# Designing a minibinder against HisH

The binder covers a largely nonpolar patch of strands and loops, rimmed by charged side chains, on HisH, a subunit of imidazole glycerol phosphate synthase from *Rhodopseudomonas palustris*.

Target sequence: MSVAIVDYGSGNLHSAAKAFERAARSMENPEPILVTRDPDQVFRADRVVLPGVGAFADCRKGLDSIDGMVQALNETVRDKARPFFGICVGMQLMATRGKEHVTTDGLNWIAGDVVKIAPDREDLKIPHMGWNTLDPVREHPVLEKLPLGPKGLHAYFVHSFHLAAEHEGDVLARADYGGPVTAVVGKDTAIGTQFHPEKSQRFGLALISNFLKWKP

Starting binder, 65 residues: DDELEELVAFLIELIQEMFRRYPFSEEIKQQYQQLLEKIKGMSNSQKIPALEEFYQQLFEEVDQQ

Backbone model:
């Protein structure tokens, strides 16, 4: 059994790999963590992690530059129903489309648009950067037993855009940044976080551990 | 610790990417060099908010153009 972290030229692959390996080592049957740009390895993996930083269109272009990668992701998630975890722009890529500078098609797993955040306070700047808590919206195995709410543990955010989901049922948690921003999405066997679990200390490791235990 | 050091490096890379992507004035580039000198004496926990604030400044400059 393996976890594939997709290398398409975006995302902090070293930090992501280290965080997943650390979480996996604490489990009874550690899954090997594979960083790969090979669509066949992604297709054969038991779990897939899609990291991403930077502009939505650049990340989509990076995926498209690897022949068969988008198809492998779709077959893994849609046909084989394997667990999937999108991080930051990797979560945003799950959307119908991104509206960051130009309109770019997403993977279309979560109905909605990736749009610029609009904090309703003048003292809040864009991007949303720093430590913030999560407000739970819907129960999910990946959030199980995590300290959420205003007195919960903090996750590390850095984003100027977020996934505005069409369906409330696809949102698992939000953060407050001059109004709600989407922090966690989930549908079928796919989940995503706007924050970086690999940079979120013990909160992030606990979330990664829940993902590795999750058997949808 | 190692996680905070990695976060500092990540923030620096985000700022560098902004400079690669957008034309910024020489004044703003000089402000960044001054920031790098200023934070040399700081702990990683102190560097992080300083770098975050500068990145937000860069984004605001781009957004207003």
């Amino acid at each position: 059994m393996s976890v594939a972290i997709v290398d398409y030229g975006s995302g902090n692959l070293h930090s992501a790999a280290k965080a997943f390996e650390r979480a996996a080592r604490s489990m009874e049957n550690p899954e090997p963590i594979l960083v790969t740009r090979d669509p066949d390895q992604v297709f054969r993996a038991d779990r897939v992690v899609l990291p991403g930083v930077g502009a939505f269109a650049d990340c989509r272009k990076g995926l498209d530059s690897i022949d068969g990668m988008v198809q492998a992701l779709n077959e893994t998630v849609r046909d084989k129903a394997r667990p999937f975890f999108g991080i930051c722009v990797g979560m945003q890529l799950m959307a119908t489309r991104g509206k960051e500078h130009v309109t770019t098609d997403g993977l279309n797993w979560i109905a909605g648009d990736v749009v610029k955040i609009a904090p309703d306070r003048e003292d809040l700047k864009i991007p949303h950067m720093g430590w913030n808590t999560l407000d739970p919206v819907r129960e999910h195995p990946v959030l199980e037993k995590l300290p959420l709410g205003p007195k919960g543990l903090h996750a590390y955010f850095v984003h100027s855009f977020h996934l505005a989901a069409e369906h409330e049922g696809d949102v698992l948690a939000r953060a407050d940044y001059g109004g709600p921003v989407t922090a966690v999405v989930g549908k079928d066997t796919a989940i995503g976080t706007q924050f970086h679990p690999e940079k979120s200390q013990r909160f992030g490791l606990a979330l990664i551990s829940n993902f590795l235990k999750w058997k949808p | 610790d190692d996680e905070l050091e990695e976060l500092v490096a990540f923030l620096i890379e985000l700022i560098q990417e902004m400079f690669r992507r957008y034309p910024f004035s020489e004044e703003i580039k000089q402000q960044y060099q001054q920031l790098l000198e200023k934070i040399k004496g700081m702990s990683n926990s102190q560097k992080i908010p300083a770098l975050e604030e500068f990145y937000q400044q860069l984004f605001e400059e781009v957004d207003q153009q």

The binder's helix 1 lies across target Val53, Tyr156 and Val158, with salt bridges to Lys18, Arg22 and Asp58 at the rim. Helix 3 covers target Ile126, Pro127 and Met129 and reaches Lys116. All structures and binding effects here are computed, not measured. Each variant is compared with its parent, the best design so far.

## Arg21Lys/Leu58Ile

Arg21Lys/Leu58Ile is predicted to be beneficial and becomes the parent. In helix 1, lysine preserves arginine's salt bridge to target Asp58, while binder position 58 makes no steady target contact. Binder Glu3 gains a hydrogen bond to the backbone of target Gln201, but neither change can be credited alone.

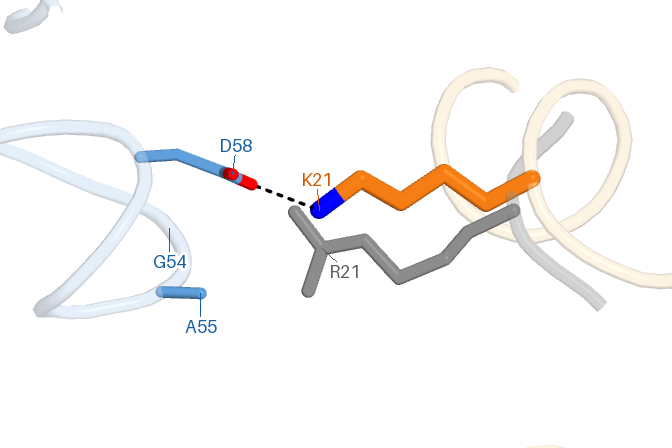
Arg21Lys beside target Gly54, Ala55 and Asp58, with the old side chain gray, the new orange and the target blue. Dashes in these pictures mark polar contacts in a single prediction; the text counts only contacts that most of the models share.

## Glu6Arg/Leu11Tyr

Predicted affinity falls sharply with Glu6Arg/Leu11Tyr, and the binder cannot be placed reliably. The parent's Glu6 engages target Ser15 and Lys18, so arginine may turn attraction into repulsion. Tyrosine could also crowd target Met129 and Tyr156, which leucine only grazes.

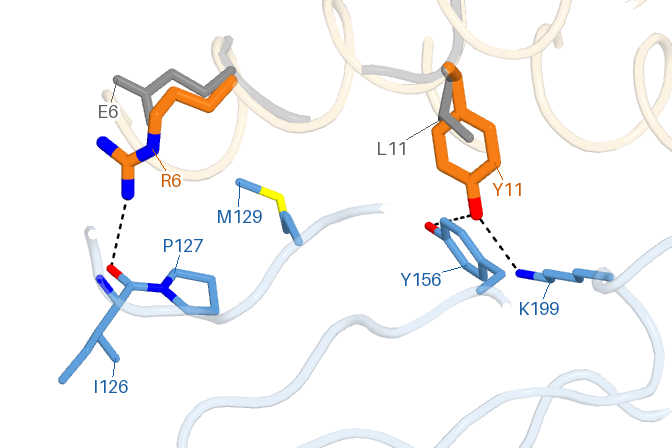
Glu6Arg/Leu11Tyr, with the parent overlaid on the new pose, near target Met129, Tyr156 and Lys199.

## Glu52Trp/Phe59Thr

Glu52Trp/Phe59Thr is a far poorer predicted binder, with an uncertain pose. In the parent's helix 3, glutamate hydrogen-bonds to target Tyr156, and phenylalanine covers target Ile126, Pro127 and Ser160. Enlarging one and shrinking the other plausibly spoils both fits.

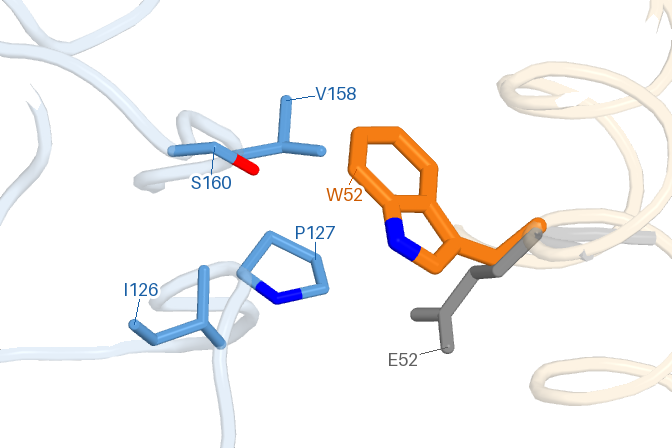
Glu52Trp, with the parent overlaid on the new pose, near target Ile126, Pro127 and Val158.

## Lys21Asn/Asp63Tyr

Lys21Asn/Asp63Tyr comes out behind in the prediction. Salt bridges to target Asp58 and Lys116 both disappear. Tyrosine rests against target His101 and hydrogen-bonds to it, apparently too little to replace the charge pairs.

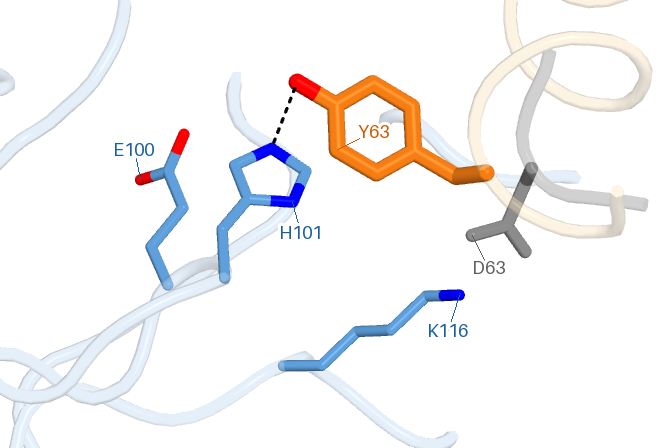
Asp63Tyr with target Glu100, His101 and Lys116.

## Leu7Tyr/Phe10Met

Leu7Tyr/Phe10Met is predicted to diminish binding greatly, leaving no dependable pose. In the parent, leucine meets target Tyr156 and phenylalanine sits among target Val53, Val158 and Lys199. Extra bulk at the first site or a missing ring at the second may unseat helix 1.

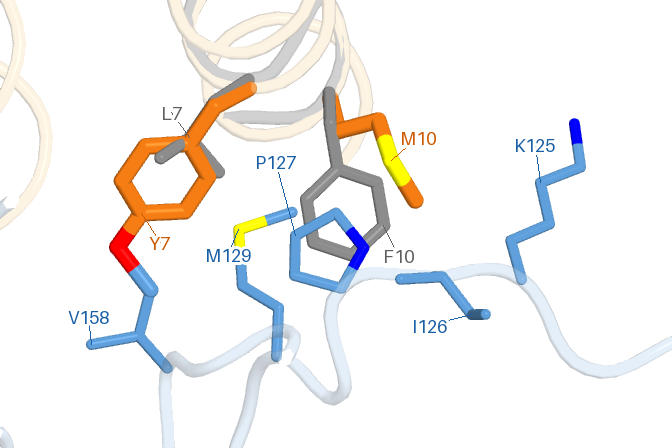
Leu7Tyr/Phe10Met, with the parent overlaid on the new pose, near target Pro127, Met129 and Val158.

## Val8Ile/Phe10Trp

Val8Ile/Phe10Trp is predicted to be neutral, so the parent stays. Binder position 8 remains off the interface. The larger tryptophan ring leaves target Val53 and reaches Tyr156 and His196, a gain perhaps offset by lost hydrogen bonds from binder Glu3 and Glu6.

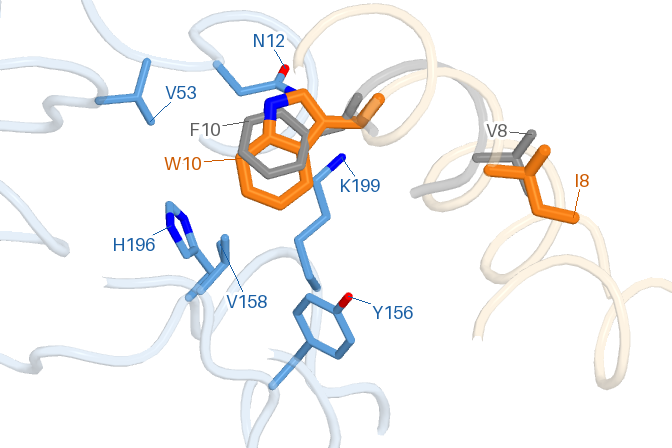
Val8Ile/Phe10Trp with target Val53, Tyr156, Val158 and His196.

## Leu14Met/Gln56Glu

Leu14Met/Gln56Glu comes out far behind in the prediction, and its placement is doubtful. The parent's glutamine hydrogen-bonds to the backbone of target Pro127, presumably as a donor, a role charged glutamate cannot fill. The leucine only brushes target Val158, though replacing it may also matter.

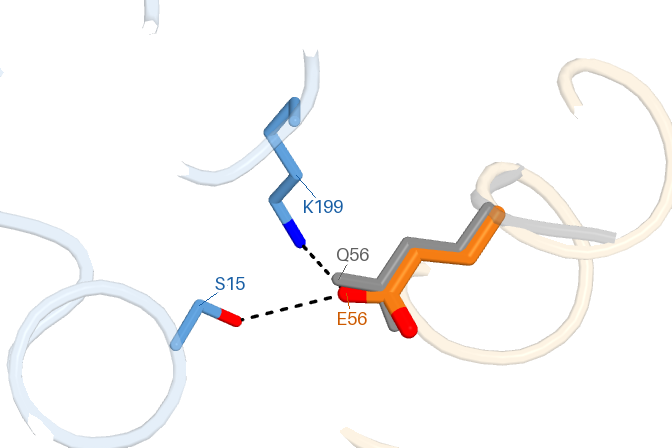
Gln56Glu, with the parent overlaid on the new pose, near target Ser15 and Lys199.

## Lys38Asp/Phe59Met

Lys38Asp/Phe59Met is predicted to be deleterious. Binder position 38, in helix 2, has no steady target partner. Methionine keeps target Pro127 but loses Ile126 and Ser160, suggesting that a broad ring covers this patch better than a flexible chain.

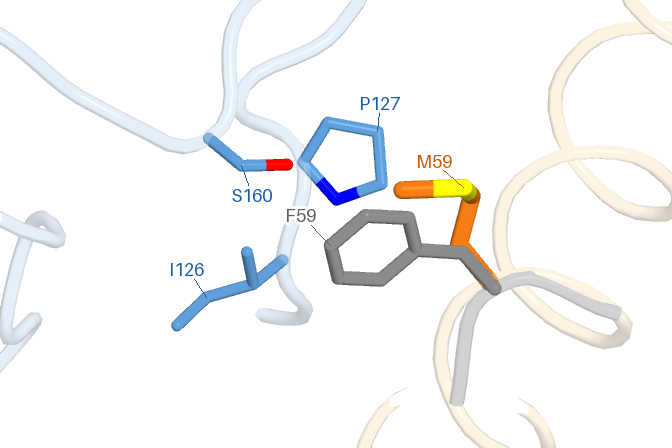
Phe59Met with target Ile126, Pro127 and Ser160.

## Ser43Asn/Val62Ile

With Ser43Asn/Val62Ile, predicted affinity rises, and both changes are carried forward. Neither position, one in a loop and one in helix 3, steadily touches the target before or after. The contacts do not explain this gain.

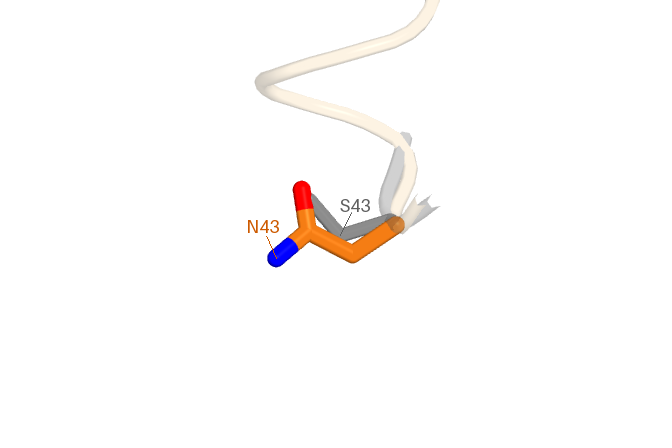
Ser43Asn, with no target residue close enough to draw.

## Lys21His/Gln56Trp

Lys21His/Gln56Trp is predicted to be strongly deleterious. Tryptophan retains glutamine's contacts, including the bond to target Pro127, whereas histidine gives up the salt bridge to target Asp58. That loss may contribute, as may looser packing between binder Glu52 and target Tyr156.

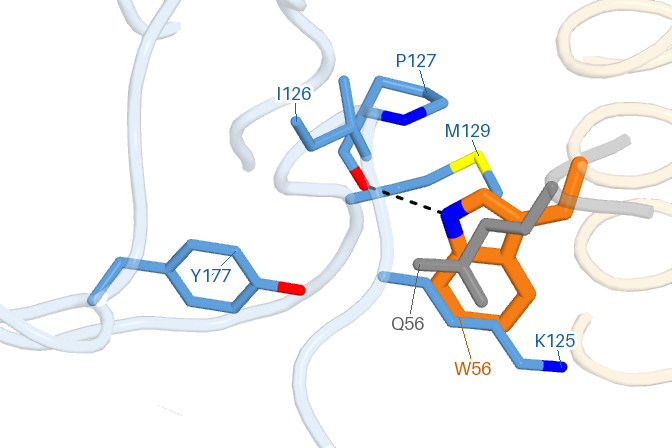
Gln56Trp with target Lys125, Pro127 and Met129.

## Lys21Tyr/Glu52Val

Predicted affinity falls steeply for Lys21Tyr/Glu52Val, and no trustworthy pose emerges. Tyrosine lacks the charge that pairs with target Asp58, and valine's side chain cannot hydrogen-bond to target Tyr156. Either loss could be responsible.

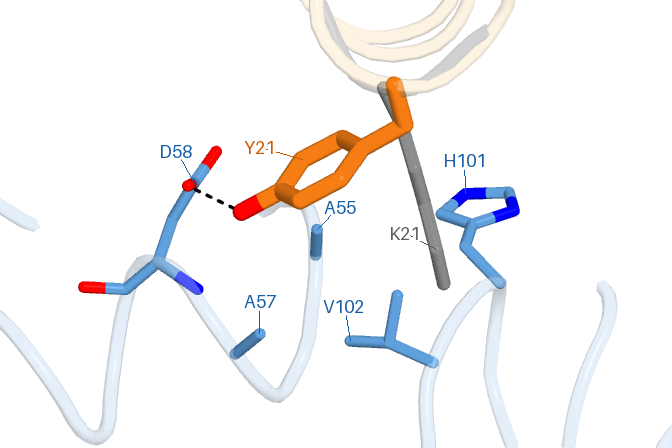
Lys21Tyr, with the parent overlaid on the new pose, near target Ala55, Asp58 and His101.

## Glu3Asp/Phe10Trp

Glu3Asp/Phe10Trp comes out level in the prediction and is not kept. The shorter aspartate holds the salt bridge to target Arg22 but lets go of Gln201. Tryptophan again trades target Val53 for Tyr156 and His196.

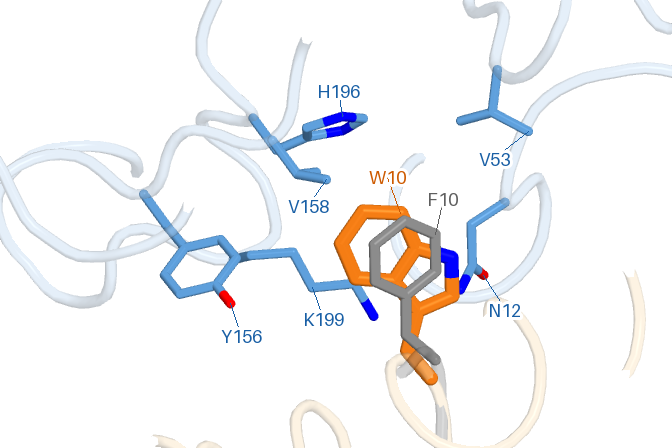
Phe10Trp with target Asn12, Val53, Tyr156 and His196.

## Phe10Trp/Leu11Ile

Phe10Trp/Leu11Ile leaves predicted affinity about unchanged, and the parent stands. Tryptophan makes the same trade, and isoleucine settles against target Met129, which leucine only skims. Binder Glu52 and Gln56 each lose some packing, possibly cancelling the gains.

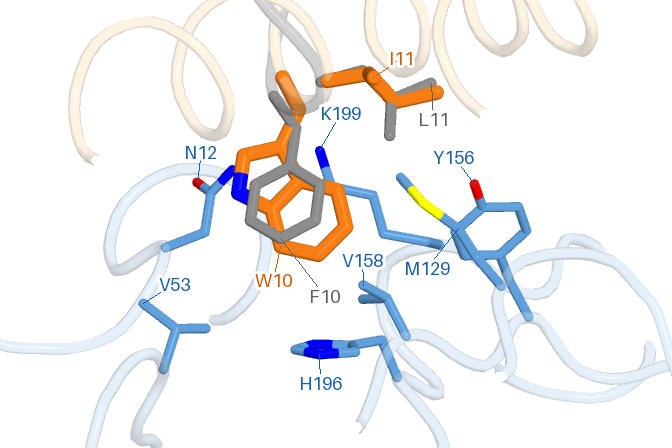
Phe10Trp/Leu11Ile with target Met129, Tyr156, Val158 and His196.

## Glu3Ser/Glu6Gln

Glu3Ser/Glu6Gln is a much poorer predicted binder. Serine still hydrogen-bonds to target Gln201, but the salt bridges to target Arg22 and Lys18 vanish. This basic rim seems to need negative charge from helix 1, beyond mere polarity.

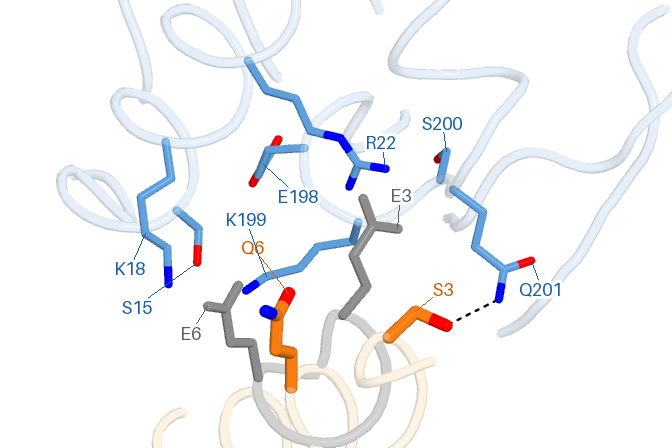
Glu3Ser/Glu6Gln with target Lys18, Arg22, Lys199 and Gln201.

## Leu11Ile/Gln56Arg

Leu11Ile/Gln56Arg is predicted to be neutral and is set aside. Isoleucine again meets target Met129. Arginine loses glutamine's packing and shifts its hydrogen bond from the backbone of target Pro127 to that of Met129. A new salt bridge between binder Glu60 and target Lys125 may help compensate.

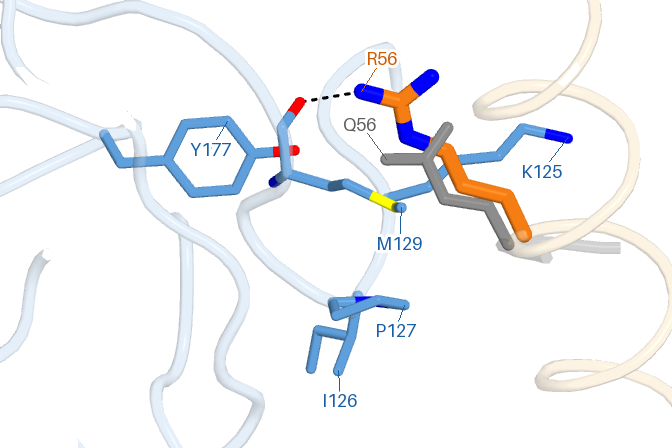
Gln56Arg with target Lys125, Pro127 and Met129.

## Glu6Ser/Glu52Ile

Glu6Ser/Glu52Ile is predicted to diminish binding severely, with the binder's position unresolved. Serine has no charge to pair with target Lys18, and isoleucine offers no hydrogen bond to target Tyr156. Both losses plausibly contribute.

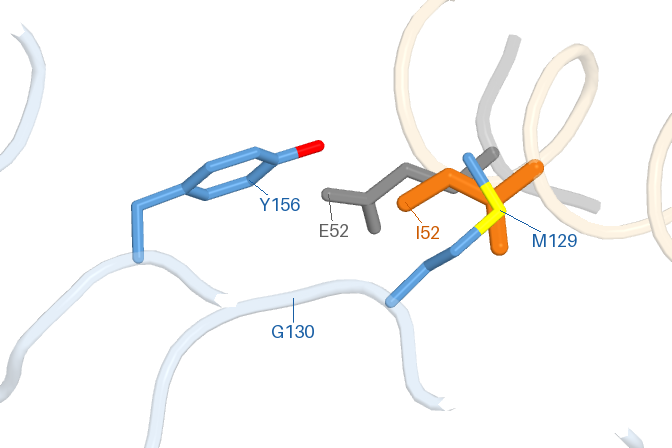
Glu52Ile with target Met129, Gly130 and Tyr156.

## Glu6Asp/Leu11Ile

Glu6Asp/Leu11Ile is predicted to boost binding and becomes the parent. The shorter acid moves its salt bridge from target Lys18 to Lys199 and hydrogen-bonds to Ser15, while isoleucine rests on target Met129. Binder Leu7 now reaches target Trp131 and Lys199, and binder Phe10 reaches target His196. Earlier pairs containing Leu11Ile are neutral in the prediction, which points to aspartate or the combination, though neither change is tested alone.

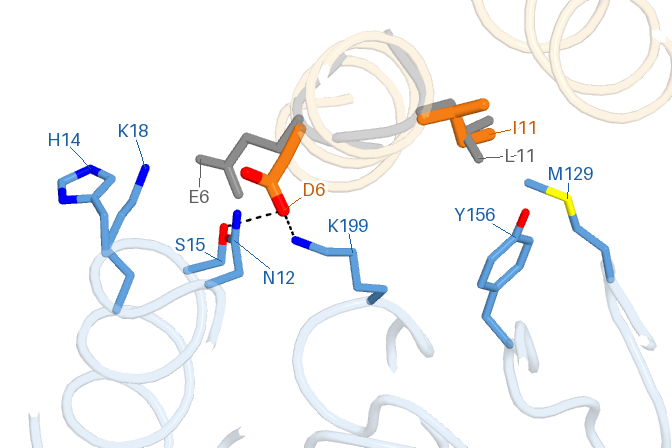
Glu6Asp/Leu11Ile with target Ser15, Lys18, Met129 and Lys199.

## Glu17Ala/Met18Arg

Predicted affinity holds about steady with Glu17Ala/Met18Arg, so the parent remains. Neither original helix 1 side chain has a lasting target contact, and arginine merely brushes target Gly54. These positions appear peripheral.

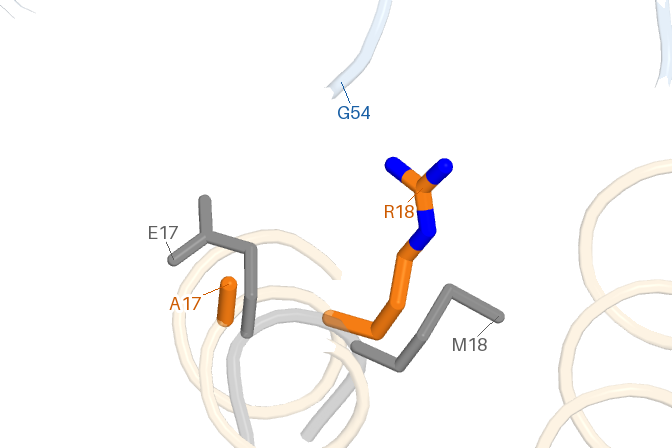
Glu17Ala/Met18Arg with target Gly54.

## Leu7His/Phe59Thr

Leu7His/Phe59Thr is a poorer predicted binder. Histidine keeps target Tyr156 but loses Trp131 and Lys199, and threonine retains only target Pro127. Binder Asp6 also loses its hydrogen bond to target Ser15 and its salt bridge. The more polar replacements probably cover the nonpolar surface less well.

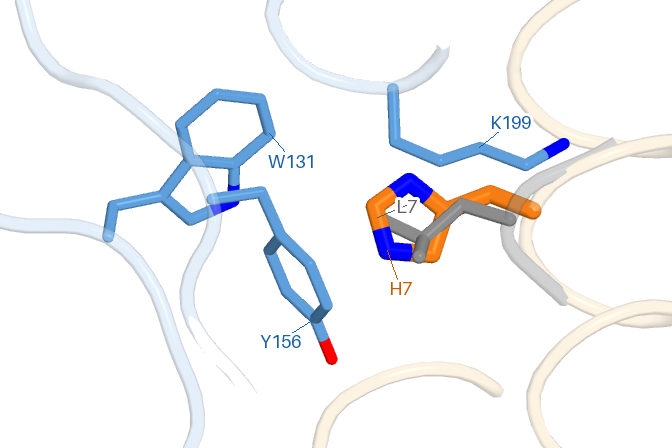
Leu7His with target Trp131, Tyr156 and Lys199.

## The resulting design and what HisH favors

The best design is the Glu6Asp/Leu11Ile variant, which carries Glu6Asp/Leu11Ile/Arg21Lys/Ser43Asn/Leu58Ile/Val62Ile in all. It is a far better predicted binder than the start, with a confidently modelled interface.

Final sequence: DDELEDLVAFIIELIQEMFRKYPFSEEIKQQYQQLLEKIKGMNNSQKIPALEEFYQQIFEEIDQQ

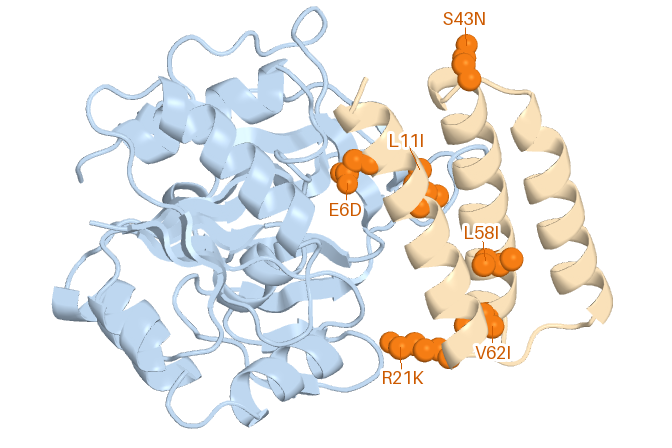
The final complex, with the target pale blue, the binder pale orange and side chains that differ from the start as orange spheres.

Because the changes come in pairs, preferences at single positions are inferences. At the center, the predictions favor nonpolar binder side chains: Leu7 against target Trp131 and Tyr156, Ile11 against target Met129, and Phe59 over target Ile126 and Pro127. Binder position 10 suits an aromatic ring beside target Val158, with tryptophan tolerated. Binder Tyr55 also covers target Pro127 and Met129, but is never varied.

Among the polar contacts, they favor binder Glu52 bonded to target Tyr156, and binder Gln56 bonded to the target backbone, where arginine appears tolerable. At the rim they favor complementary charge: acids at binder positions 3 and 6 facing target Arg22, Lys18 and Lys199, a positive residue at 21 for target Asp58, and an acid at 63 for target Lys116.

The predictions disfavor neutralizing or reversing those charges, making binder Glu52 hydrophobic, placing a polar ring at position 7, or shrinking Phe59.